How does a small helical protein grip a surface that mixes greasy side chains with charged ones and ends in a glycine tail offering little but backbone? That was the problem posed by our target, a MoaD/ThiS family protein from Flavobinterium.

Here is the target sequence: MQIKIKYFGQLTDITHKEEEIIFIDKDKITCIELIDNLLLKYKGLEEILFKIAINKKLQNKNYIINQEDEIALLPPFAGG

And here is the 92-residue minibinder we started from: SLREFLYGLAYFLKASAKPEDQAEFMSLFERVLGDPDPDDYPPEYARGARIAQDFLKALAGARGEEDAKEVIMNFMVQFYISFVDAKRAQRQ

Backbone model:
Amino acid sequence: MQIKIKYFGQLTDITHKEEEIIFIDKDKITCIELIDNLLLKYKGLEEILFKIAINKKLQNKNYIINQEDEIALLPPFAGG
Amino acid sequence: SLREFLYGLAYFLKASAKPEDQAEFMSLFERVLGDPDPDDYPPEYARGARIAQDFLKALAGARGEEDAKEVIMNFMVQFYISFVDAKRAQRQ
Repeated sequence: MQIKIKYFGQLTDITHKEEEIIFIDKDKITCIELIDNLLLKYKGLEEILFKIAINKKLQNKNYIINQEDEIALLPPFAGG
Repeated sequence: SLREFLYGLAYFLKASAKPEDQAEFMSLFERVLGDPDPDDYPPEYARGARIAQDFLKALAGARGEEDAKEVIMNFMVQFYISFVDAKRAQRQ
């Protein structure tokens, strides 16, 4: 599957890009699996408590990502 | 208060936008809350107005403070992403 990820706020200082397409050799992945992949790719990323939005809605780590999902990594903000 | 929660998120997300976009973010944020009719906006901002329209309907139906805070959080996330998407599209 191909996954398009958008980066917002201070996250662009770490990724040096506003968006990217990553290729995953699986039909499905969880948010946790995606996060682990990105943490291996971008060193500074683990020091930020970023949020993940799927289709513009905040999602938990166990959410299963589908091919057509829009994924956004957002800066941490107050609250959970 | 819910108003303080809403504005706290708005100010945080404003600070997360590019400096040159921060005033426009706050101006549009305040405008769509007063006039959520997408037809009153150019195409690039009509989506933000639609998001605000849906937000105001959801907020009116919210059951208790915690539900209302979730509705507010979802609105601010959607609005922020929509705004940044529009600014990025303008620069391409």

Every structure and binding outcome here was predicted by a model, and none was measured at the bench. At each step, a script edited the best design so far, which I'll call the working design, and the variant was compared with it.

## Step 1: F12D

If the binder was given F12D, the prediction went, it would likely bind the target better. In the binder's first helix, F12 had rested against target P75, P76 and F77. Aspartate kept only the F77 contact, but added a hydrogen bond to the backbone of target A78, while binder L9 reached target G79. A small polar group apparently suited this tail better than a ring did. D12 was carried forward.

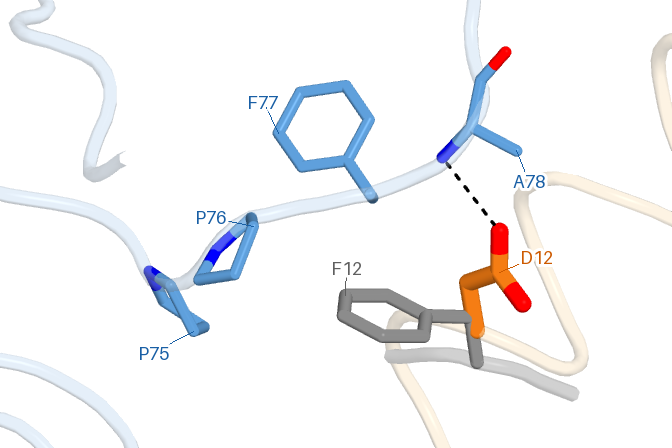
F12D, with the old side chain in gray, the new one in orange, and target P75, P76, F77 and A78 in blue. Throughout, dashed lines are the polar contacts of just the one model drawn; only those that persist from model to model count as bonds in the text.

## Step 2: M73F

Upon M73F, the complex was predicted to form far less readily. Methionine, in the binder's fourth helix, had lain against target L58, F77, G79 and G80. Phenylalanine kept the first three and traded G80 for target K51. That swap hardly explained so large a loss, though a rigid ring may have fitted poorly where a flexible chain could bend. Methionine stayed.

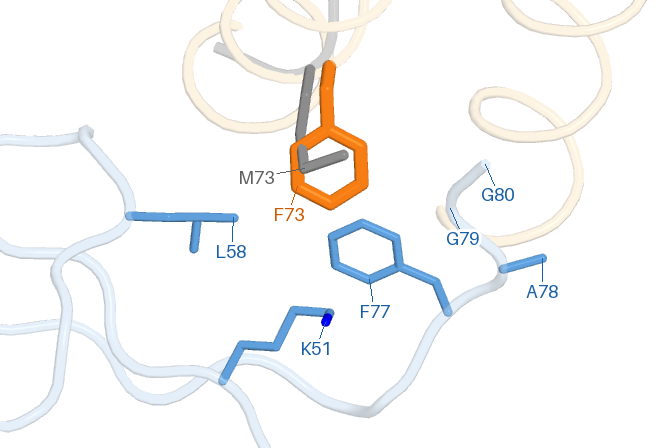
M73F among target K51, L58 and F77 through G80.

## Step 3: L9V and G48P

The bottom line on L9V with G48P: predicted binding was essentially unaffected. In the binder's first helix, L9 had touched target F77 and G79, and the shorter valine reached only F77. Position 48, in the third helix, had no lasting contact as glycine or proline. Binder M73 also let go of target L58. Neither edit was kept.

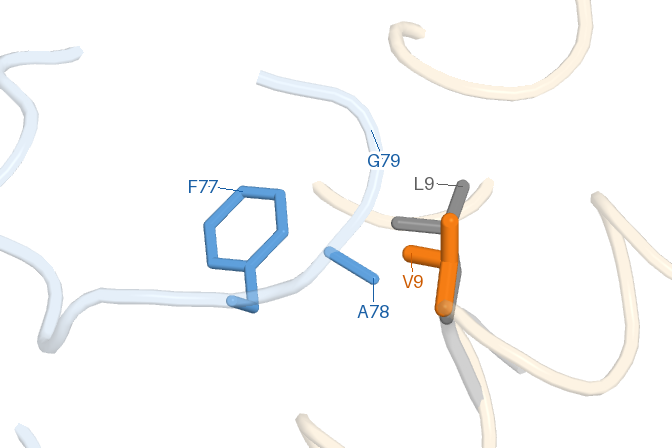
L9V beside target F77, A78 and G79.

## Step 4: V77A

From what the model said, V77A likely had little effect on binding. Valine, in the binder's fourth helix, had touched target L58 and L74, and alanine kept only L58. Meanwhile, binder N74 gained a hydrogen bond to the backbone of target L58, and binder L9 and M73 reached target A78 and K51, respectively. Loss and gains may have cancelled. The working design kept valine.

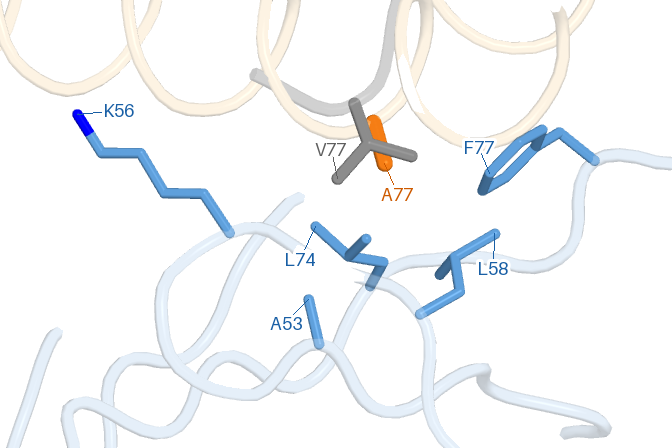
V77A facing target A53, K56, L58, L74 and F77.

## Step 5: L13Y

L13Y: a worse binder, by prediction. Leucine, in the first helix, had sat against target F77, which tyrosine only grazed. Binder D12 lost its hydrogen bond to the tail, and binder M73 lost target L58 and F77. New contacts from binder S16 to target F77 and binder V77 to target K56 evidently did not compensate. Perhaps the hydroxyl-tipped ring unsettled its neighbours. The edit was dropped.

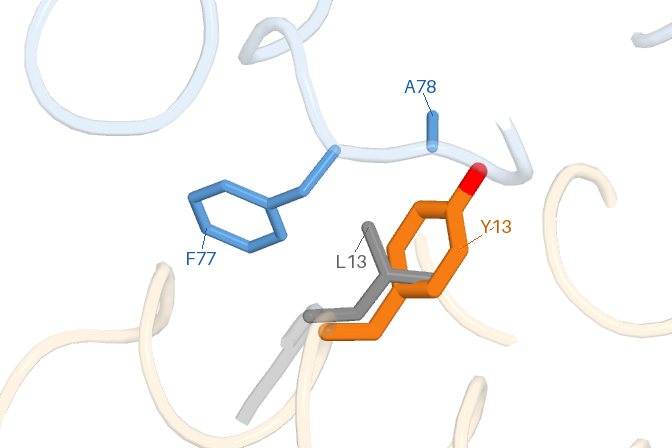
L13Y next to target F77 and A78.

## Step 6: D85E

Given D85E, the binder was expected to hold the target about as well as before. Either acid, in the fourth helix, formed a salt bridge with target K6, which probably explained the tie. The longer glutamate also touched target F8. Binder Y80 reached target P75, while binder R88 lost its hydrogen bond to the backbone of target E18. Aspartate remained.

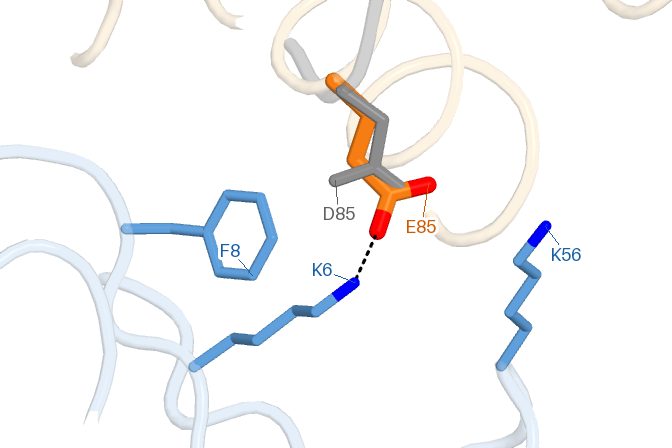
D85E with target K6, F8 and K56.

## Step 7: L13F

Upon L13F, the modelled complex formed about as readily. Phenylalanine leaned on target F77 as leucine had, although binder D12 lost its contact with that ring. So an aromatic side chain could fit here, which suggested that tyrosine's trouble had been its hydroxyl. The working design kept leucine.

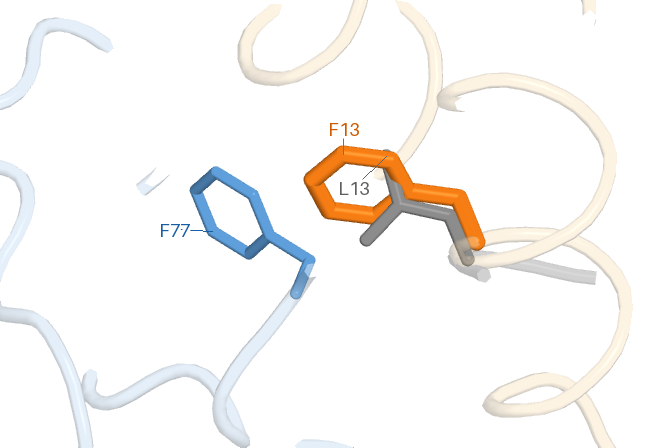
L13F alongside target F77.

## Step 8: L9A and R47E

The bottom line on L9A with R47E: improved predicted binding. In the binder's third helix, R47 had held a positive charge near target K56, itself positive. Glutamate turned that pairing into a salt bridge. At binder position 9, alanine gave up leucine's packing against target F77 and G79, merely brushing F77 and A78. Binder V77 also reached target K56.

The charge reversal was the tempting explanation, but the edits came together, so neither could take the credit alone. Both were carried forward.

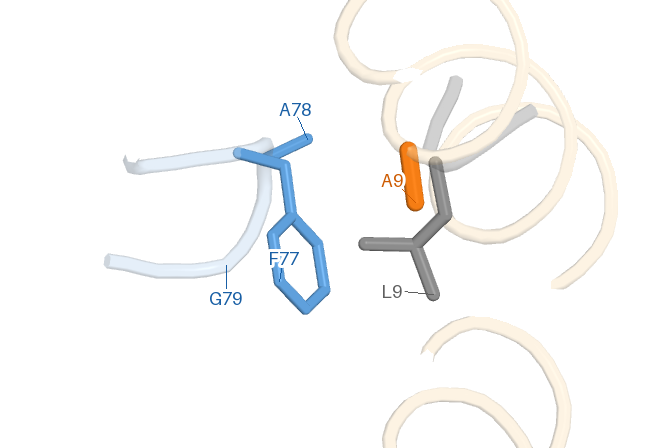
L9A near target F77, A78 and G79.

## Step 9: V77A

By the model's account, V77A now likely enhanced binding. Valine had been touching target K56, L58, L74 and F77, and alanine kept just L58. As before, binder M73 reached target K51, and binder N74 bonded to the backbone of target L58. This time, binder Q78 also gained a hydrogen bond to the backbone of target K56.

Why the different answer? Perhaps the smaller side chain let the helix settle against this target loop, and that paid off only with the previous two edits in place. A77 joined the working design.

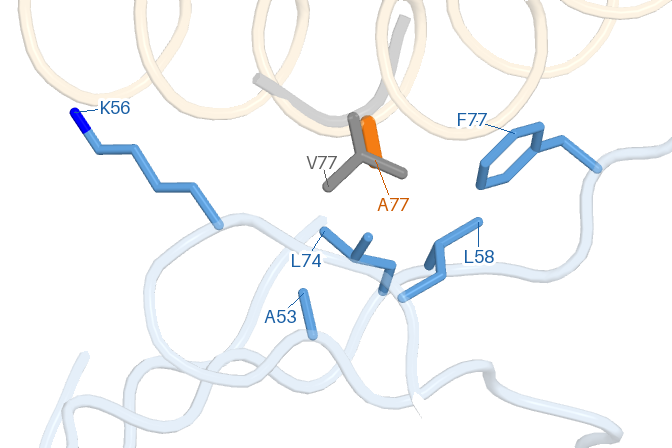
V77A opposite target A53, K56, L58, L74 and F77.

## Step 10: E30D

E30D: no real change in predicted binding. This position, in the binder's second helix, made no sustained contact with the target as either acid. A backbone hydrogen bond between binder A9 and target A78 disappeared at no apparent cost. Glutamate stayed.

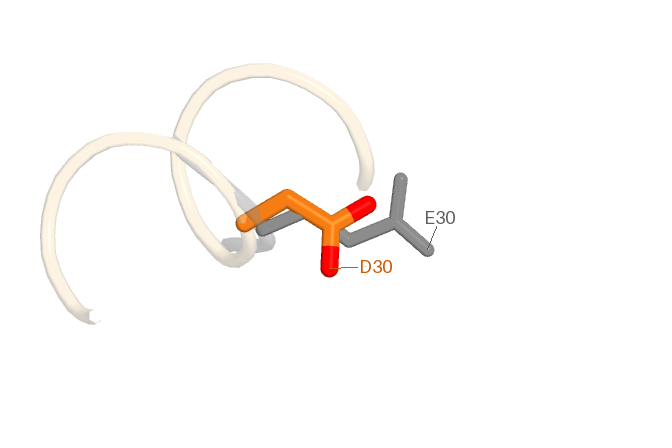
E30D, with no target residue close enough to be drawn.

## Step 11: N74L

If the binder was given N74L, it was expected to bind the target worse. Asparagine, in the fourth helix, had made that hydrogen bond to the backbone of target L58. Leucine's side chain could make no such bond, and only skimmed target K56, K57 and L58. It seemed to surrender a polar contact without earning any real packing. N74 was retained.

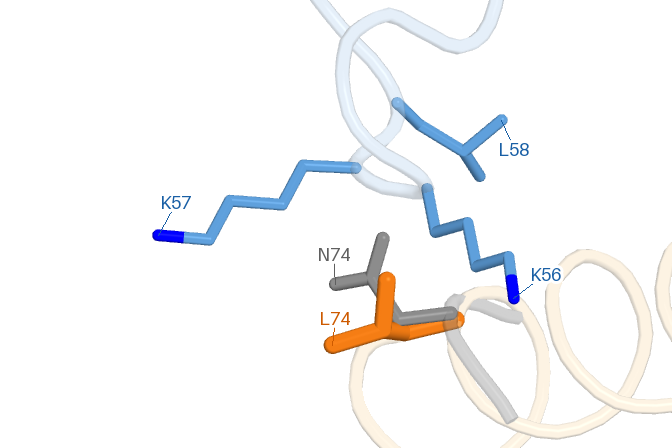
N74L by target K56, K57 and L58.

## Step 12: Q78A

Upon Q78A, the complex was predicted to form more readily. Glutamine, in the binder's fourth helix, had both touched target K56 and hydrogen-bonded to its backbone. Alanine kept only the touch, and binder Y80 lost a hydrogen bond to the backbone of target G9. The contacts did not explain this gain, though having one less flexible side chain to immobilize may have helped. The edit was carried forward.

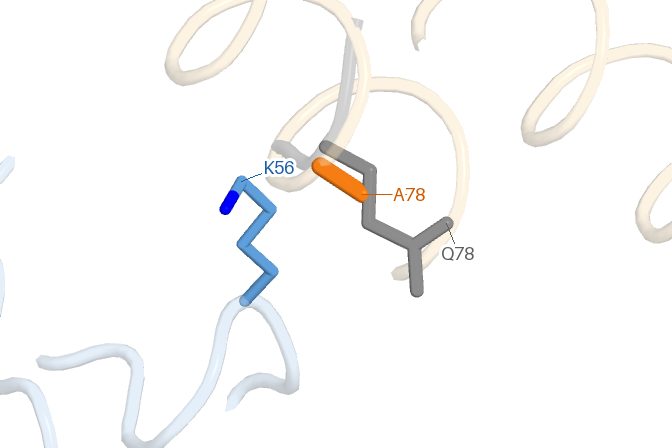
Q78A beside target K56.

## Step 13: A77L

The bottom line on A77L: poorer predicted binding. Where alanine had touched only target L58, leucine reached target A53, K56, K57, L58, L74 and F77. But consider its neighbours. Binder N74 lost its hydrogen bond, and binder M73 and Y80 lost target K51 and P75, respectively. The larger side chain probably acted as a wedge, collecting contacts at their expense. Alanine stayed.

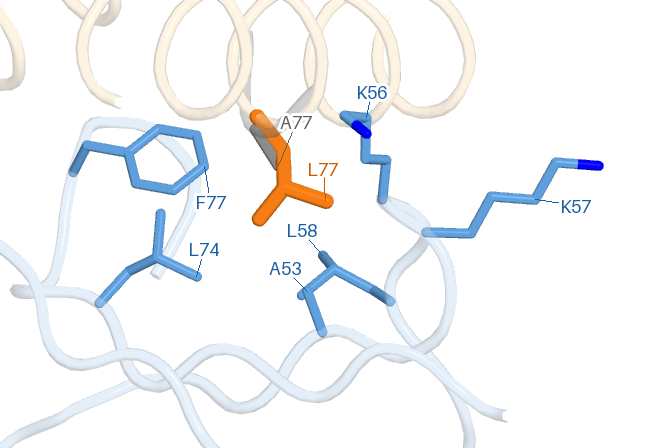
A77L among target A53, K56, K57, L58, L74 and F77.

## Step 14: F5N

From what the model said, F5N likely made little difference to binding. In the binder's first helix, phenylalanine had rested on target G79. Asparagine kept that contact and added a hydrogen bond to the same glycine's backbone, while binder M73 lost target K51. The exchange looked roughly even, and F5 remained.

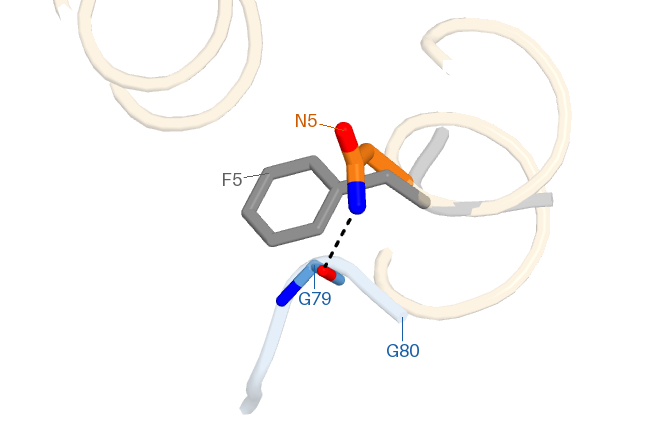
F5N next to target G79 and G80.

## Step 15: V84W and R88F

V84W with R88F: a far worse binder, as computed. Both sat late in the fourth helix. Tryptophan touched target F8, as valine had. Arginine, however, had lain against target F8 and E18, formed a salt bridge with E18, and hydrogen-bonded to the backbones of target Y7 and E18. Phenylalanine scarcely reached E18, and binder A78 also lost target K56.

Losing arginine's network was a plausible cause, but tryptophan's bulk could not be ruled out. Both edits were discarded.

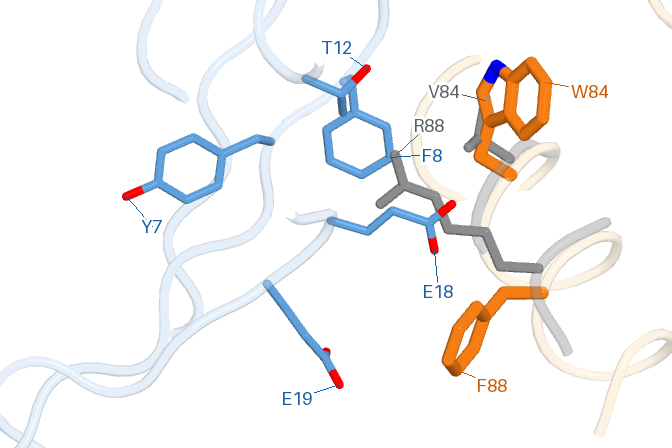
V84W and R88F with target Y7, F8, T12, E18 and E19.

## Step 16: A9S

Given A9S, the binder was expected to bind much as before. Alanine had only brushed target F77, A78 and G79, whereas serine hydrogen-bonded to the backbone of G79. As with F5N, a bond to this glycine brought no clear benefit, perhaps because water could serve it equally well. The working design kept alanine.

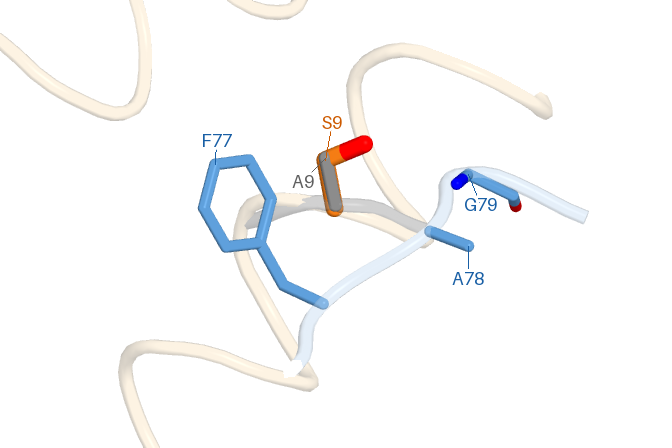
A9S alongside target F77, A78 and G79.

## Step 17: M73R

Upon M73R, the modelled complex formed about as readily. Methionine had been nestled against target K51, F77 and A78, while arginine made only glancing contact with target L58, F77, A78 and G80. Binder F5 shifted from target G79 to target A78, which binder A9 also reached, and binder Y80 lost target P75. Set beside M73F, this suggested that flexibility mattered more here than greasiness. Methionine was retained.

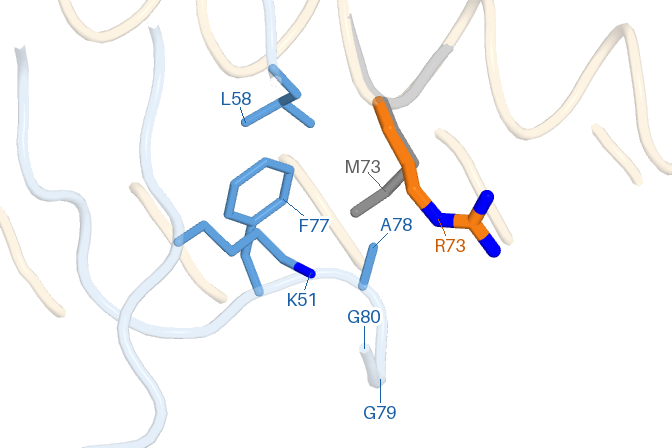
M73R among target K51, L58 and F77 through G80.

## Step 18: S82W

The bottom line on S82W: predicted binding was about the same. Serine and tryptophan alike, in the binder's fourth helix, hardly met target K56. Binder D85 gained packing against target K6, while target K56 lost both its salt bridge with binder E47 and its contact with binder A78. The contacts left it unclear why those losses cost so little. Serine stayed.

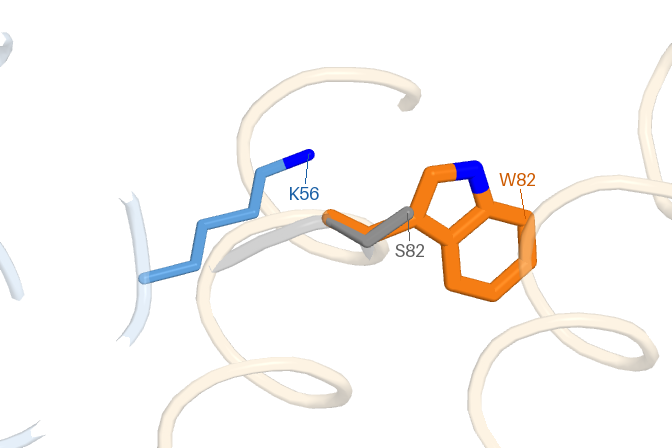
S82W near target K56.

## The final design and what the target wanted

The best design overall was the one from step 12, carrying L9A, F12D, R47E, V77A and Q78A. It was predicted to bind far better than the start, and its interface was modelled with confidence.

Here is its sequence: SLREFLYGAAYDLKASAKPEDQAEFMSLFERVLGDPDPDDYPPEYAEGARIAQDFLKALAGARGEEDAKEVIMNFMAAFYISFVDAKRAQRQ

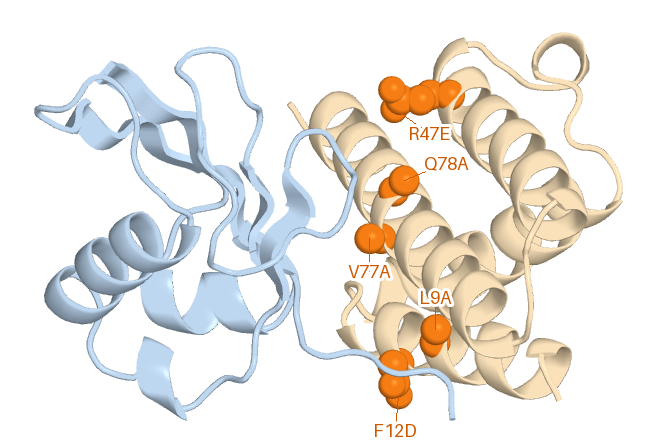
The whole final complex, with the target in pale blue, the binder in pale orange, and side chains that differ from the start as orange spheres.

So what did the predictions favor? The binder's fourth helix carried most of the interface, with Y80, I81 and V84 forming a hydrophobic face over target F8 and L74, although none of those three was varied alone. Earlier in that helix, the predictions favored a flexible chain at 73, a hydrogen-bonding asparagine at 74, and small alanines at 77 and 78, opposite target L58 and K56.

Along the target's tail, they favored aspartate at binder position 12, bonded to the backbone, and leucine or phenylalanine at 13, against target F77. Binder positions 5 and 9 were forgiving. Around the edge, the favored design matched charges, with binder E47 at target K56, an acid at binder 85 for target K6, and binder R88 and R91 at target E18.

On the binder, the predictions argued against phenylalanine at 73, leucine at 74 or 77, tyrosine at 13, and the paired aromatics at 84 and 88. Across this site, they tended to favor side chains that left their neighbours room to reach the target's backbone, even when a larger one would have touched more.